A tryptophan sits on a helix of the target, a DRBM domain-containing protein from Actinidia. Along the same helix lie a glutamate, a histidine and a methionine, with a strand and a lysine-bearing loop nearby. The binder is a nanobody, numbered sequentially along its chain. All structures and binding effects here come from computation, not measurement.

Target: MASSKSRLYEICAAKHWHPPSFECCEDGPSHKKLYAFKVTIEVQLEGSTTILECHGAPKSKKKMAEQHATEGALWSVSAGSNYVG

Starting nanobody: EVQLVESGGGLVQPGGSLRLSCAASRFTLGNFYMYWVRQAPGKGLEWVSEISKGNGKIKYPDSVKGRFTISRDNAKNTLYLQMNSLRPEDTAVYYCAAYDGDDDDDDYENAKEYRGQGTLVTVSS

Predicted complex (target, then binder):
Amino acid sequence: MASSKSRLYEICAAKHWHPPSFECCEDGPSHKKLYAFKVTIEVQLEGSTTILECHGAPKSKKKMAEQHATEGALWSVSAGSNYVG
Amino acid sequence: EVQLVESGGGLVQPGGSLRLSCAASRFTLGNFYMYWVRQAPGKGLEWVSEISKGNGKIKYPDSVKGRFTISRDNAKNTLYLQMNSLRPEDTAVYYCAAYDGDDDDDDYENAKEYRGQGTLVTVSS
């Protein structure tokens, strides 16, 4: 199975959307630093464009924070989503 | 097969309160990071509360801190979200979610998040 990030890129490509955007934010002191990702998807539906900003929970490992936000983004654009349902 | 079923959503006026419940089956709630997440109309999914597995550390984003309280009852295998001082911007479908990964696990790509069907909360006059 492709990674969650790869799956998100594939969905965006198949739907002819721009590639997803990933932004990382850091919070807290250096010895307790947390990472949180915002994943942004430009969704094109029936002549309109909607920007979905998906916010994942903060995690102590950067890759875990990215994974969490990416899973939320996949949910937002896939079978479990009520987006244009 | 993991199952999460949310309930308790409804229509409330601004300033009101609601308590959401999430009944979990076929897994033990305390072994997972548990979340409430929400998706407002036309918006992406955002986390609104986390309770960690094991020690039960709790996190909230600034947008809900002080107004929302996550809790769990391990004996009933049920997660709760108490929502107070509700605002129109809190209108969303709320989902209970379980994350089976570890913060310290190097195998992050195999971790999965499980979500229920959602419960609609509408905050309007």
């Amino acid at each position: 199975m492709a990674s969650s990030k790869s799956r998100l890129y594939e969905i965006c490509a198949a739907k002819h959307w721009h590639p997803p955007s990933f932004e990382c934010c850091e919070d807290g002191p250096s010895h307790k630093k947390l990472y949180a990702f915002k994943v942004t998807i430009e969704v094109q539906l029936e002549g309109s464009t909607t920007i979905l900003e998906c916010h994942g929970a903060p995690k102590s490992k950067k890759k875990m924070a990215e994974q969490h936000a990416t899973e939320g983004a996949l949910w937002s654009v896939s079978a479990g989503s009520n987006y244009v349902g | 097969e993991v199952q999460l079923v949310e309930s308790g959503g409804g229509l409330v006026q601004p300033g009101g309160s609601l308590r959401l419940s999430c009944a979990a089956s076929r897994f033990t709630l305390g072994n997972f990071y548990m979340y409430w997440v929400r998706q407002a109309p036309g918006k992406g999914l955002e986390w609104v509360s986390e309770i960690s597995k094991g020690n039960g550390k709790i996190k909230y984003p600034d947008s809900v801190k002080g107004r929302f309280t996550i809790s769990r009852d391990n004996a009933k295998n049920t997660l709760y979200l108490q929502m107070n001082s509700l605002r129109p911007e809190d209108t969303a479908v709320y989902y209970c979610a379980a994350y089976d990964g570890d913060d310290d696990d190097d195998d992050y790509e195999n971790a999965k998040e499980y979500r229920g069907q959602g419960t609609l909360v509408t905050v309007s006059s």

At the start, the binder's Leu45 and Trp47 pair backbone to backbone with target His55, while its Leu45, Tyr95 and Arg115 lie against target Trp75. Each variant is compared with its parent, the best design so far.

Adding arginine in place of Gly30, aspartate in place of Asn31 and threonine in place of Ile58 to the binder should make predicted binding much weaker. None of the original residues holds a steady contact, and the variant cannot be placed reliably, so the loss is unexplained.

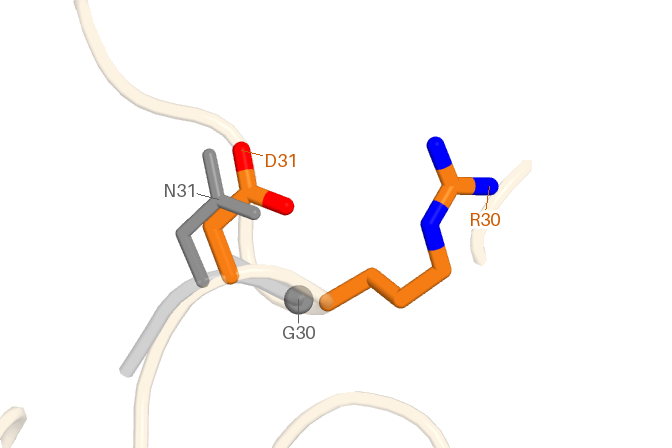
Arginine in place of Gly30 and aspartate in place of Asn31, old side chains gray and new orange; target residues, elsewhere blue, are too distant to appear. Throughout, dashed lines are the polar contacts of just the one model drawn; some don't hold up in repeat predictions, and the text doesn't count them.

Under asparagine in place of Asp103, glutamate in place of Tyr108 and serine in place of Ala111, predicted affinity goes down sharply. No dependable pose emerges, but trading the ring that lay against target Lys63 and Met64 for a carboxylate plausibly costs packing.

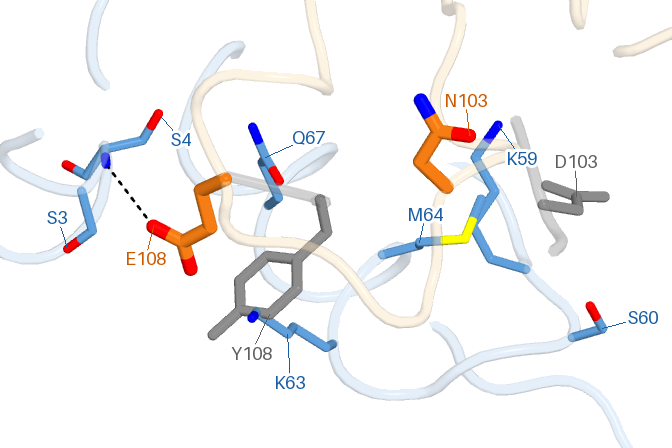
Glutamate in place of Tyr108 and asparagine in place of Asp103, near target Lys59, Lys63 and Met64.

With isoleucine in place of Tyr35 and histidine in place of Tyr99, computed affinity is diminished versus the parent. Tyr35 touched target Ala57 and His68 and hydrogen-bonded to target Lys59; Tyr99 touched target Met64. Isoleucine cannot supply that bond, though the variant's placement is uncertain.

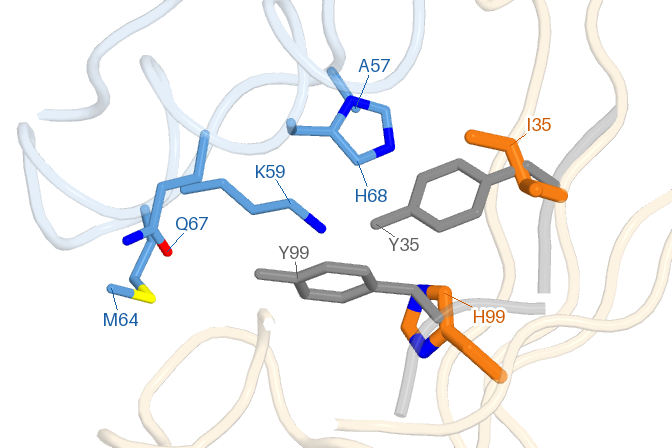
Isoleucine in place of Tyr35 and histidine in place of Tyr99, near target Lys59, Met64 and His68.

As for tryptophan in place of both Gly101 and Tyr108, modelled binding suffers greatly. Gly101 had no steady contact, whereas Tyr108 rested on target Lys63 and Met64. Two bulky rings may crowd the helix, but there is no trustworthy pose to confirm this.

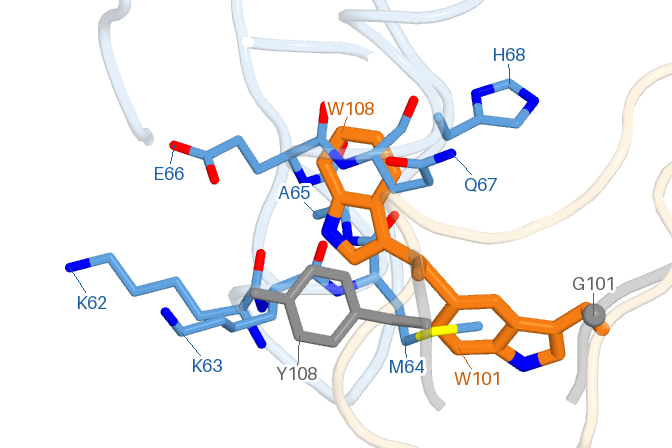
Tryptophan in place of Gly101 and Tyr108, overlaid on the parent's pose beside target Lys62 through His68.

Adding glutamate in place of Gly101 and leucine in place of Ala111 is expected to make binding tighter. Two idle positions in the binder's CDR3 loop now reach the target. Glu101 forms a salt bridge with target Lys59, hydrogen-bonds to His68 and touches Met64, while Leu111 covers target Met64 and Gln67. Binder Tyr99 leaves Met64, and binder Asp103 gains a backbone hydrogen bond to target Lys61. Charge pairing and nonpolar packing may both contribute. This variant becomes the parent.

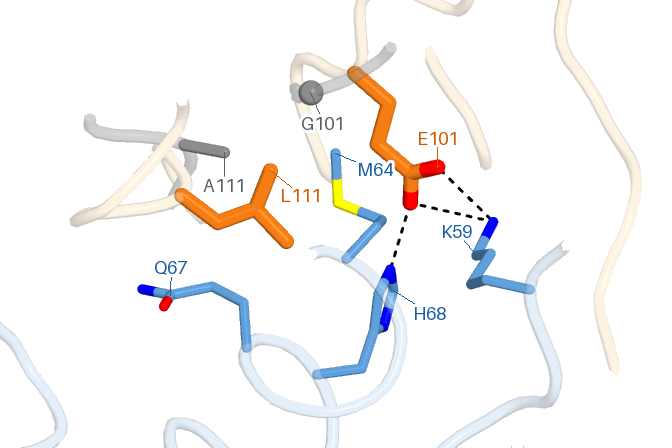
Glutamate in place of Gly101 and leucine in place of Ala111, with target Lys59, Met64, Gln67 and His68.

Under leucine in place of Phe32 and alanine in place of Leu111, predicted affinity falls steeply. Position 32 stays off the interface. Alanine gives up target Met64 and Gln67, and binder Glu101 also loses its contacts, suggesting that Leu111 helps seat the loop.

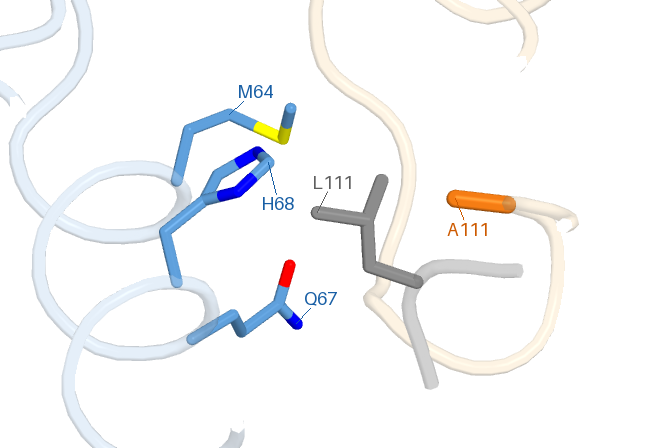
Alanine in place of Leu111, with target Met64, Gln67 and His68.

With arginine in place of both Ala97 and Asn110, computed affinity is greatly diminished. Neither original residue had a steady contact. Arg97 only grazes target Glu71 and Gly72, Arg110 finds no partner, and binder Leu111 slips off target Gln67. These small changes hardly explain the loss.

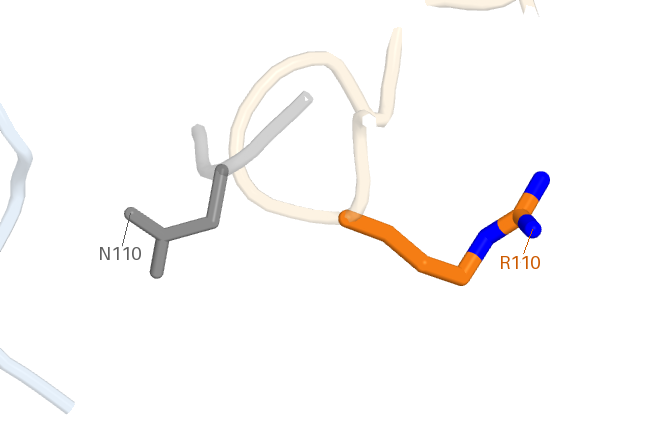
Arginine in place of Asn110, the parent overlaid on the variant's pose, with no target residue in range.

As for tyrosine in place of Phe32, lysine in place of Gly54 and threonine in place of Glu113, modelled binding improves. Positions 32 and 54 make no lasting contact before or after. Glu113 held a negative charge beside target Glu71, and neutral threonine keeps the packing without the repulsion. That is the likeliest cause, although no mutation is isolated. All three pass into the new parent.

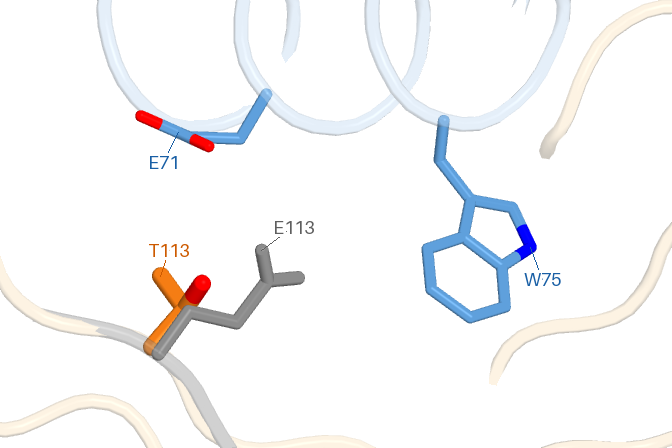
Threonine in place of Glu113, with target Glu71 and Trp75.

Adding valine in place of the binder's Lys59 and lysine in place of Leu111 is expected to weaken binding. Valine loses the hydrogen bond to the backbone of target Pro58. Lys111 keeps target Met64 but not Gln67, and the bond from binder Glu101 to target His68 disappears.

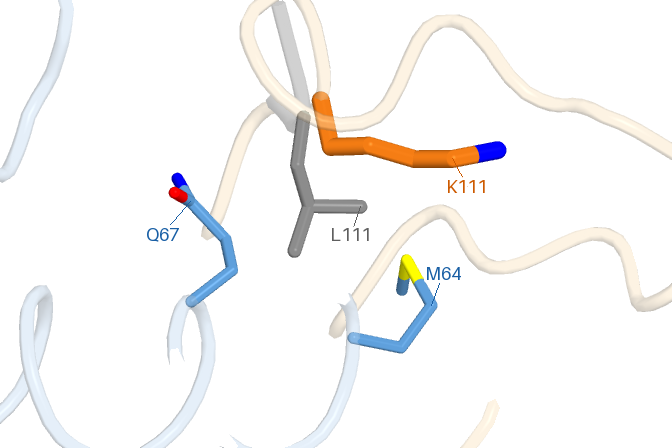
Lysine in place of Leu111, with target Met64 and Gln67.

Under glycine in place of both Glu101 and Tyr108, plus alanine in place of Leu111, predicted affinity drops heavily. The truncations remove the salt bridge to target Lys59, hydrogen bonds to target Lys61, Gln67 and His68, and much of the packing along the helix. Binder Tyr99 returns to target Met64, apparently without compensating.

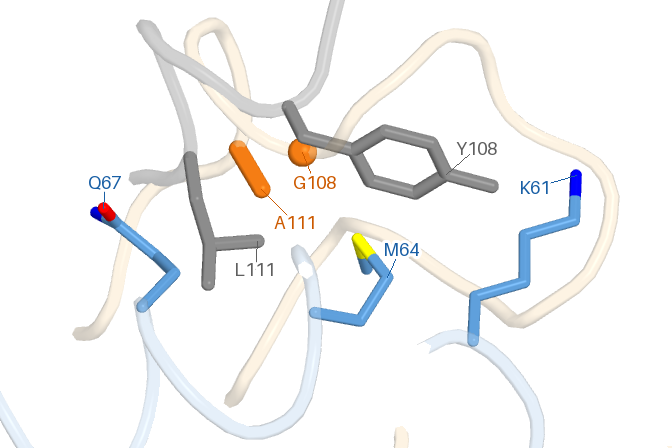
Glycine in place of Tyr108 and alanine in place of Leu111, with target Lys61, Met64 and Gln67.

With methionine in place of Tyr99 and tyrosine in place of Glu101, computed affinity is far below the parent's. Both new side chains settle on target Met64, abandoning His68. Target Lys59 loses its salt bridge to position 101 and its hydrogen bond to binder Tyr35. Packing seems a poor substitute for this polar network.

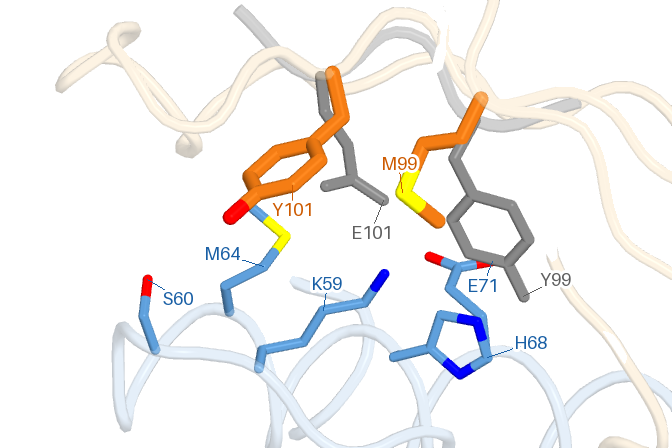
Tyrosine in place of Glu101 and methionine in place of Tyr99, with target Lys59, Met64 and His68.

As for glycine in place of both Lys54 and Glu101, plus alanine in place of Leu111, modelled binding suffers. Position 54 remains idle and positions 101 and 111 lose their contacts, though binder Asp103 now pairs with target Lys59. That replacement bridge, or the retained Tyr108, may explain why the loss is smaller than with the previous triple truncation.

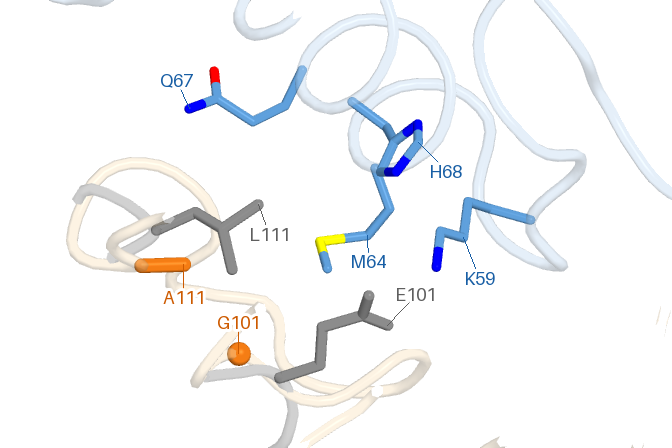
Glycine in place of Glu101 and alanine in place of Leu111, with target Lys59, Met64, Gln67 and His68.

Adding histidine in place of Tyr108 and aspartate in place of Leu111 should make predicted binding far weaker. Histidine keeps none of tyrosine's contacts with target Lys61, Met64 and Gln67. Aspartate, short and charged, merely brushes Gln67 and seems ill suited to the nonpolar Met64 that leucine covered.

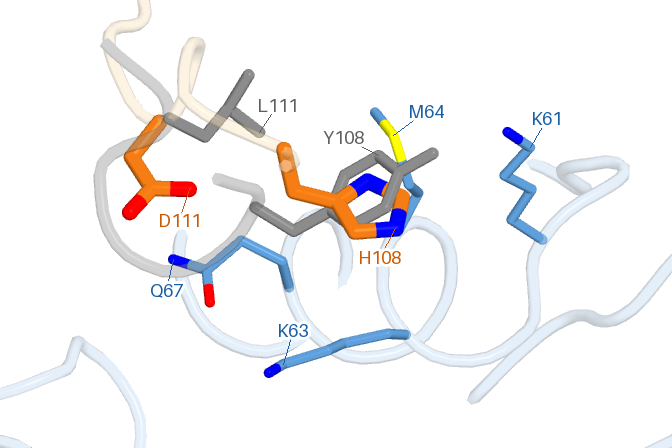
Histidine in place of Tyr108 and aspartate in place of Leu111, with target Lys61, Met64 and Gln67.

Under tryptophan in place of both Tyr35 and Tyr108, computed affinity goes down sharply. The tyrosines hydrogen-bonded to target Lys59 and Lys61, respectively. Larger rings lacking hydroxyls may fit poorly, although the variant yields no reliable structure of the complex.

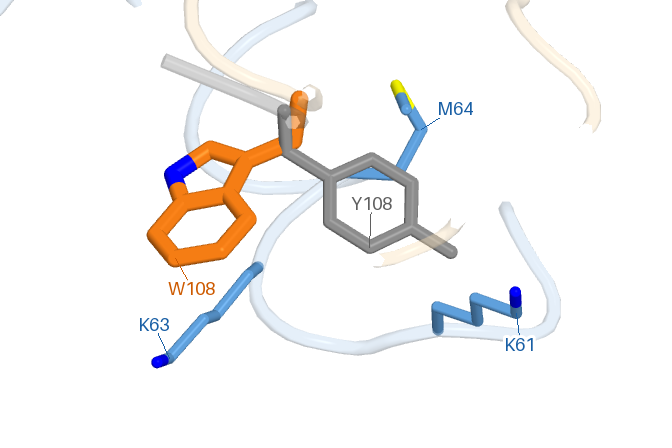
Tryptophan in place of Tyr108, with target Lys61, Lys63 and Met64.

With tryptophan in place of the binder's Lys59 and leucine in place of Tyr99, predicted affinity is greatly diminished. Leucine preserves contact with target His68, while tryptophan exchanges a hydrogen bond for packing against target Ala57 and Pro58. Meanwhile binder Leu45 loses its backbone bond to target His55, and binder Glu46 its contact there, so the added bulk may disturb the strand pairing.

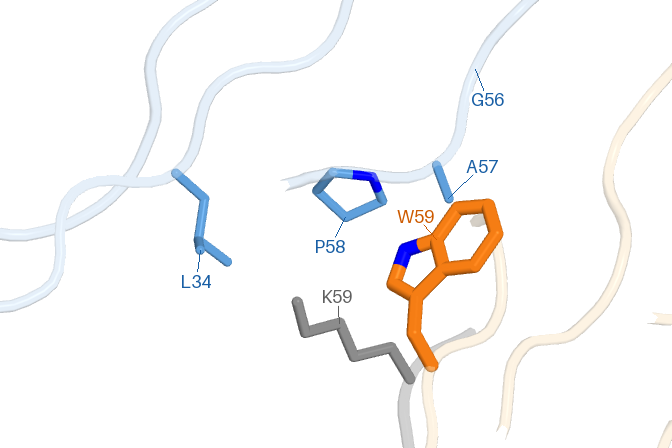
Tryptophan in place of binder Lys59, with target Leu34, Gly56, Ala57 and Pro58.

As for threonine in place of Ile58 and leucine in place of Lys112, modelled binding improves. Where lysine had no steady contact, Leu112 lies against target Trp75, and its backbone hydrogen-bonds to target Glu71. Binder Glu109 also gains a bond to the backbone of target Ser4. Position 58 remains off the interface, so nonpolar packing against the indole is the likelier, though unisolated, cause. Both mutations carry forward.

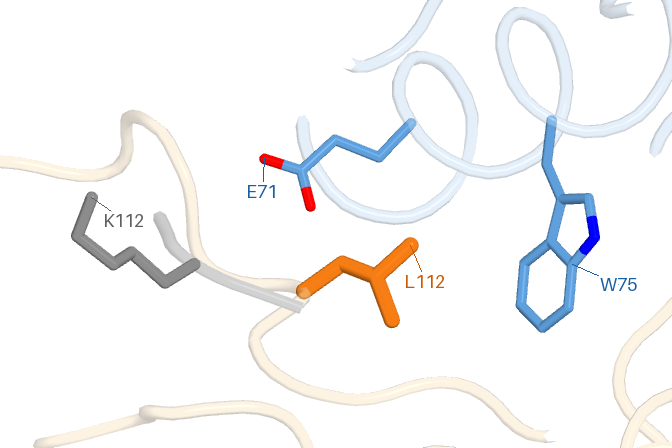
Leucine in place of Lys112, the parent overlaid on the variant's pose, with target Glu71 and Trp75.

Adding arginine in place of Asp103, threonine in place of Asp105 and alanine in place of Tyr108 is expected to make binding much weaker. Positions 103 and 108 lose their hydrogen bonds to target Lys61, and alanine surrenders the packing against target Lys63, Met64 and Gln67. Thr105 picks up Met64 and Gln67, evidently too little in return.

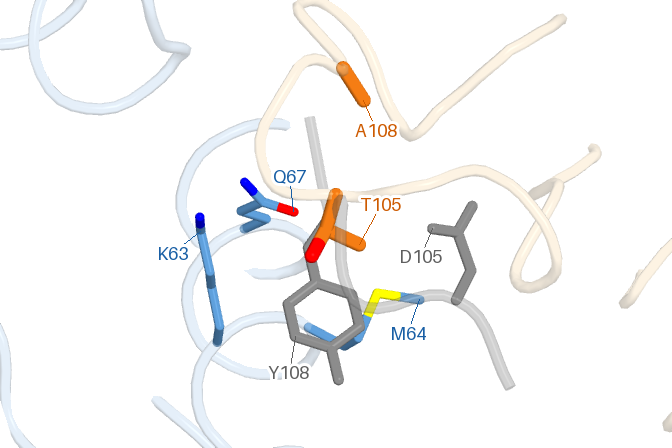
Alanine in place of Tyr108 and threonine in place of Asp105, the parent overlaid on the variant's pose, with target Lys63, Met64 and Gln67.

The best design overall carries Tyr32, Lys54, Thr58, Glu101, Leu111, Leu112 and Thr113. It is predicted to bind far better than the starting nanobody, through a confidently modelled interface.

Final nanobody: EVQLVESGGGLVQPGGSLRLSCAASRFTLGNYYMYWVRQAPGKGLEWVSEISKKNGKTKYPDSVKGRFTISRDNAKNTLYLQMNSLRPEDTAVYYCAAYDEDDDDDDYENLLTYRGQGTLVTVSS

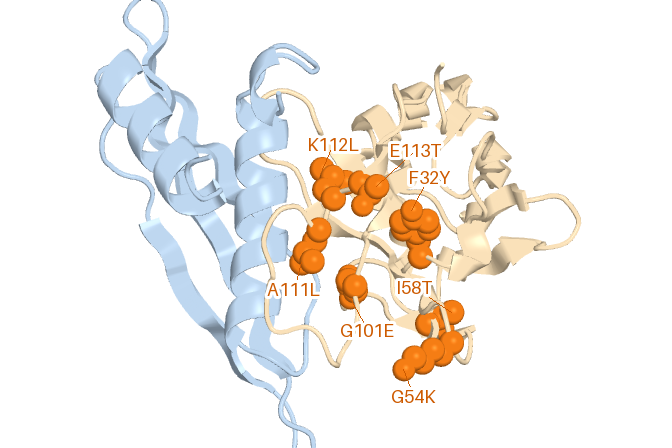
The final complex, target pale blue and binder pale orange, with side chains that differ from the start as orange spheres.

The predictions favor a binder that keeps Leu45 and Trp47 paired with the target strand at His55, and its own Lys59 bonded to the backbone of target Pro58. They favor Tyr35, Glu50 and Glu101 as polar partners for target Lys59. Along the target helix they favor tyrosine at binder position 108 against Lys63, Met64 and Gln67, leucine at 111 against Gln67, leucine at 112 against Trp75, and a neutral side chain at 113. Because the mutations come in groups, each preference is an inference. On that footing, the predictions disfavor truncating positions 101, 108 or 111, placing a charge at 111 or an acid beside target Glu71, and introducing tryptophan at binder positions 35, 59 or 108.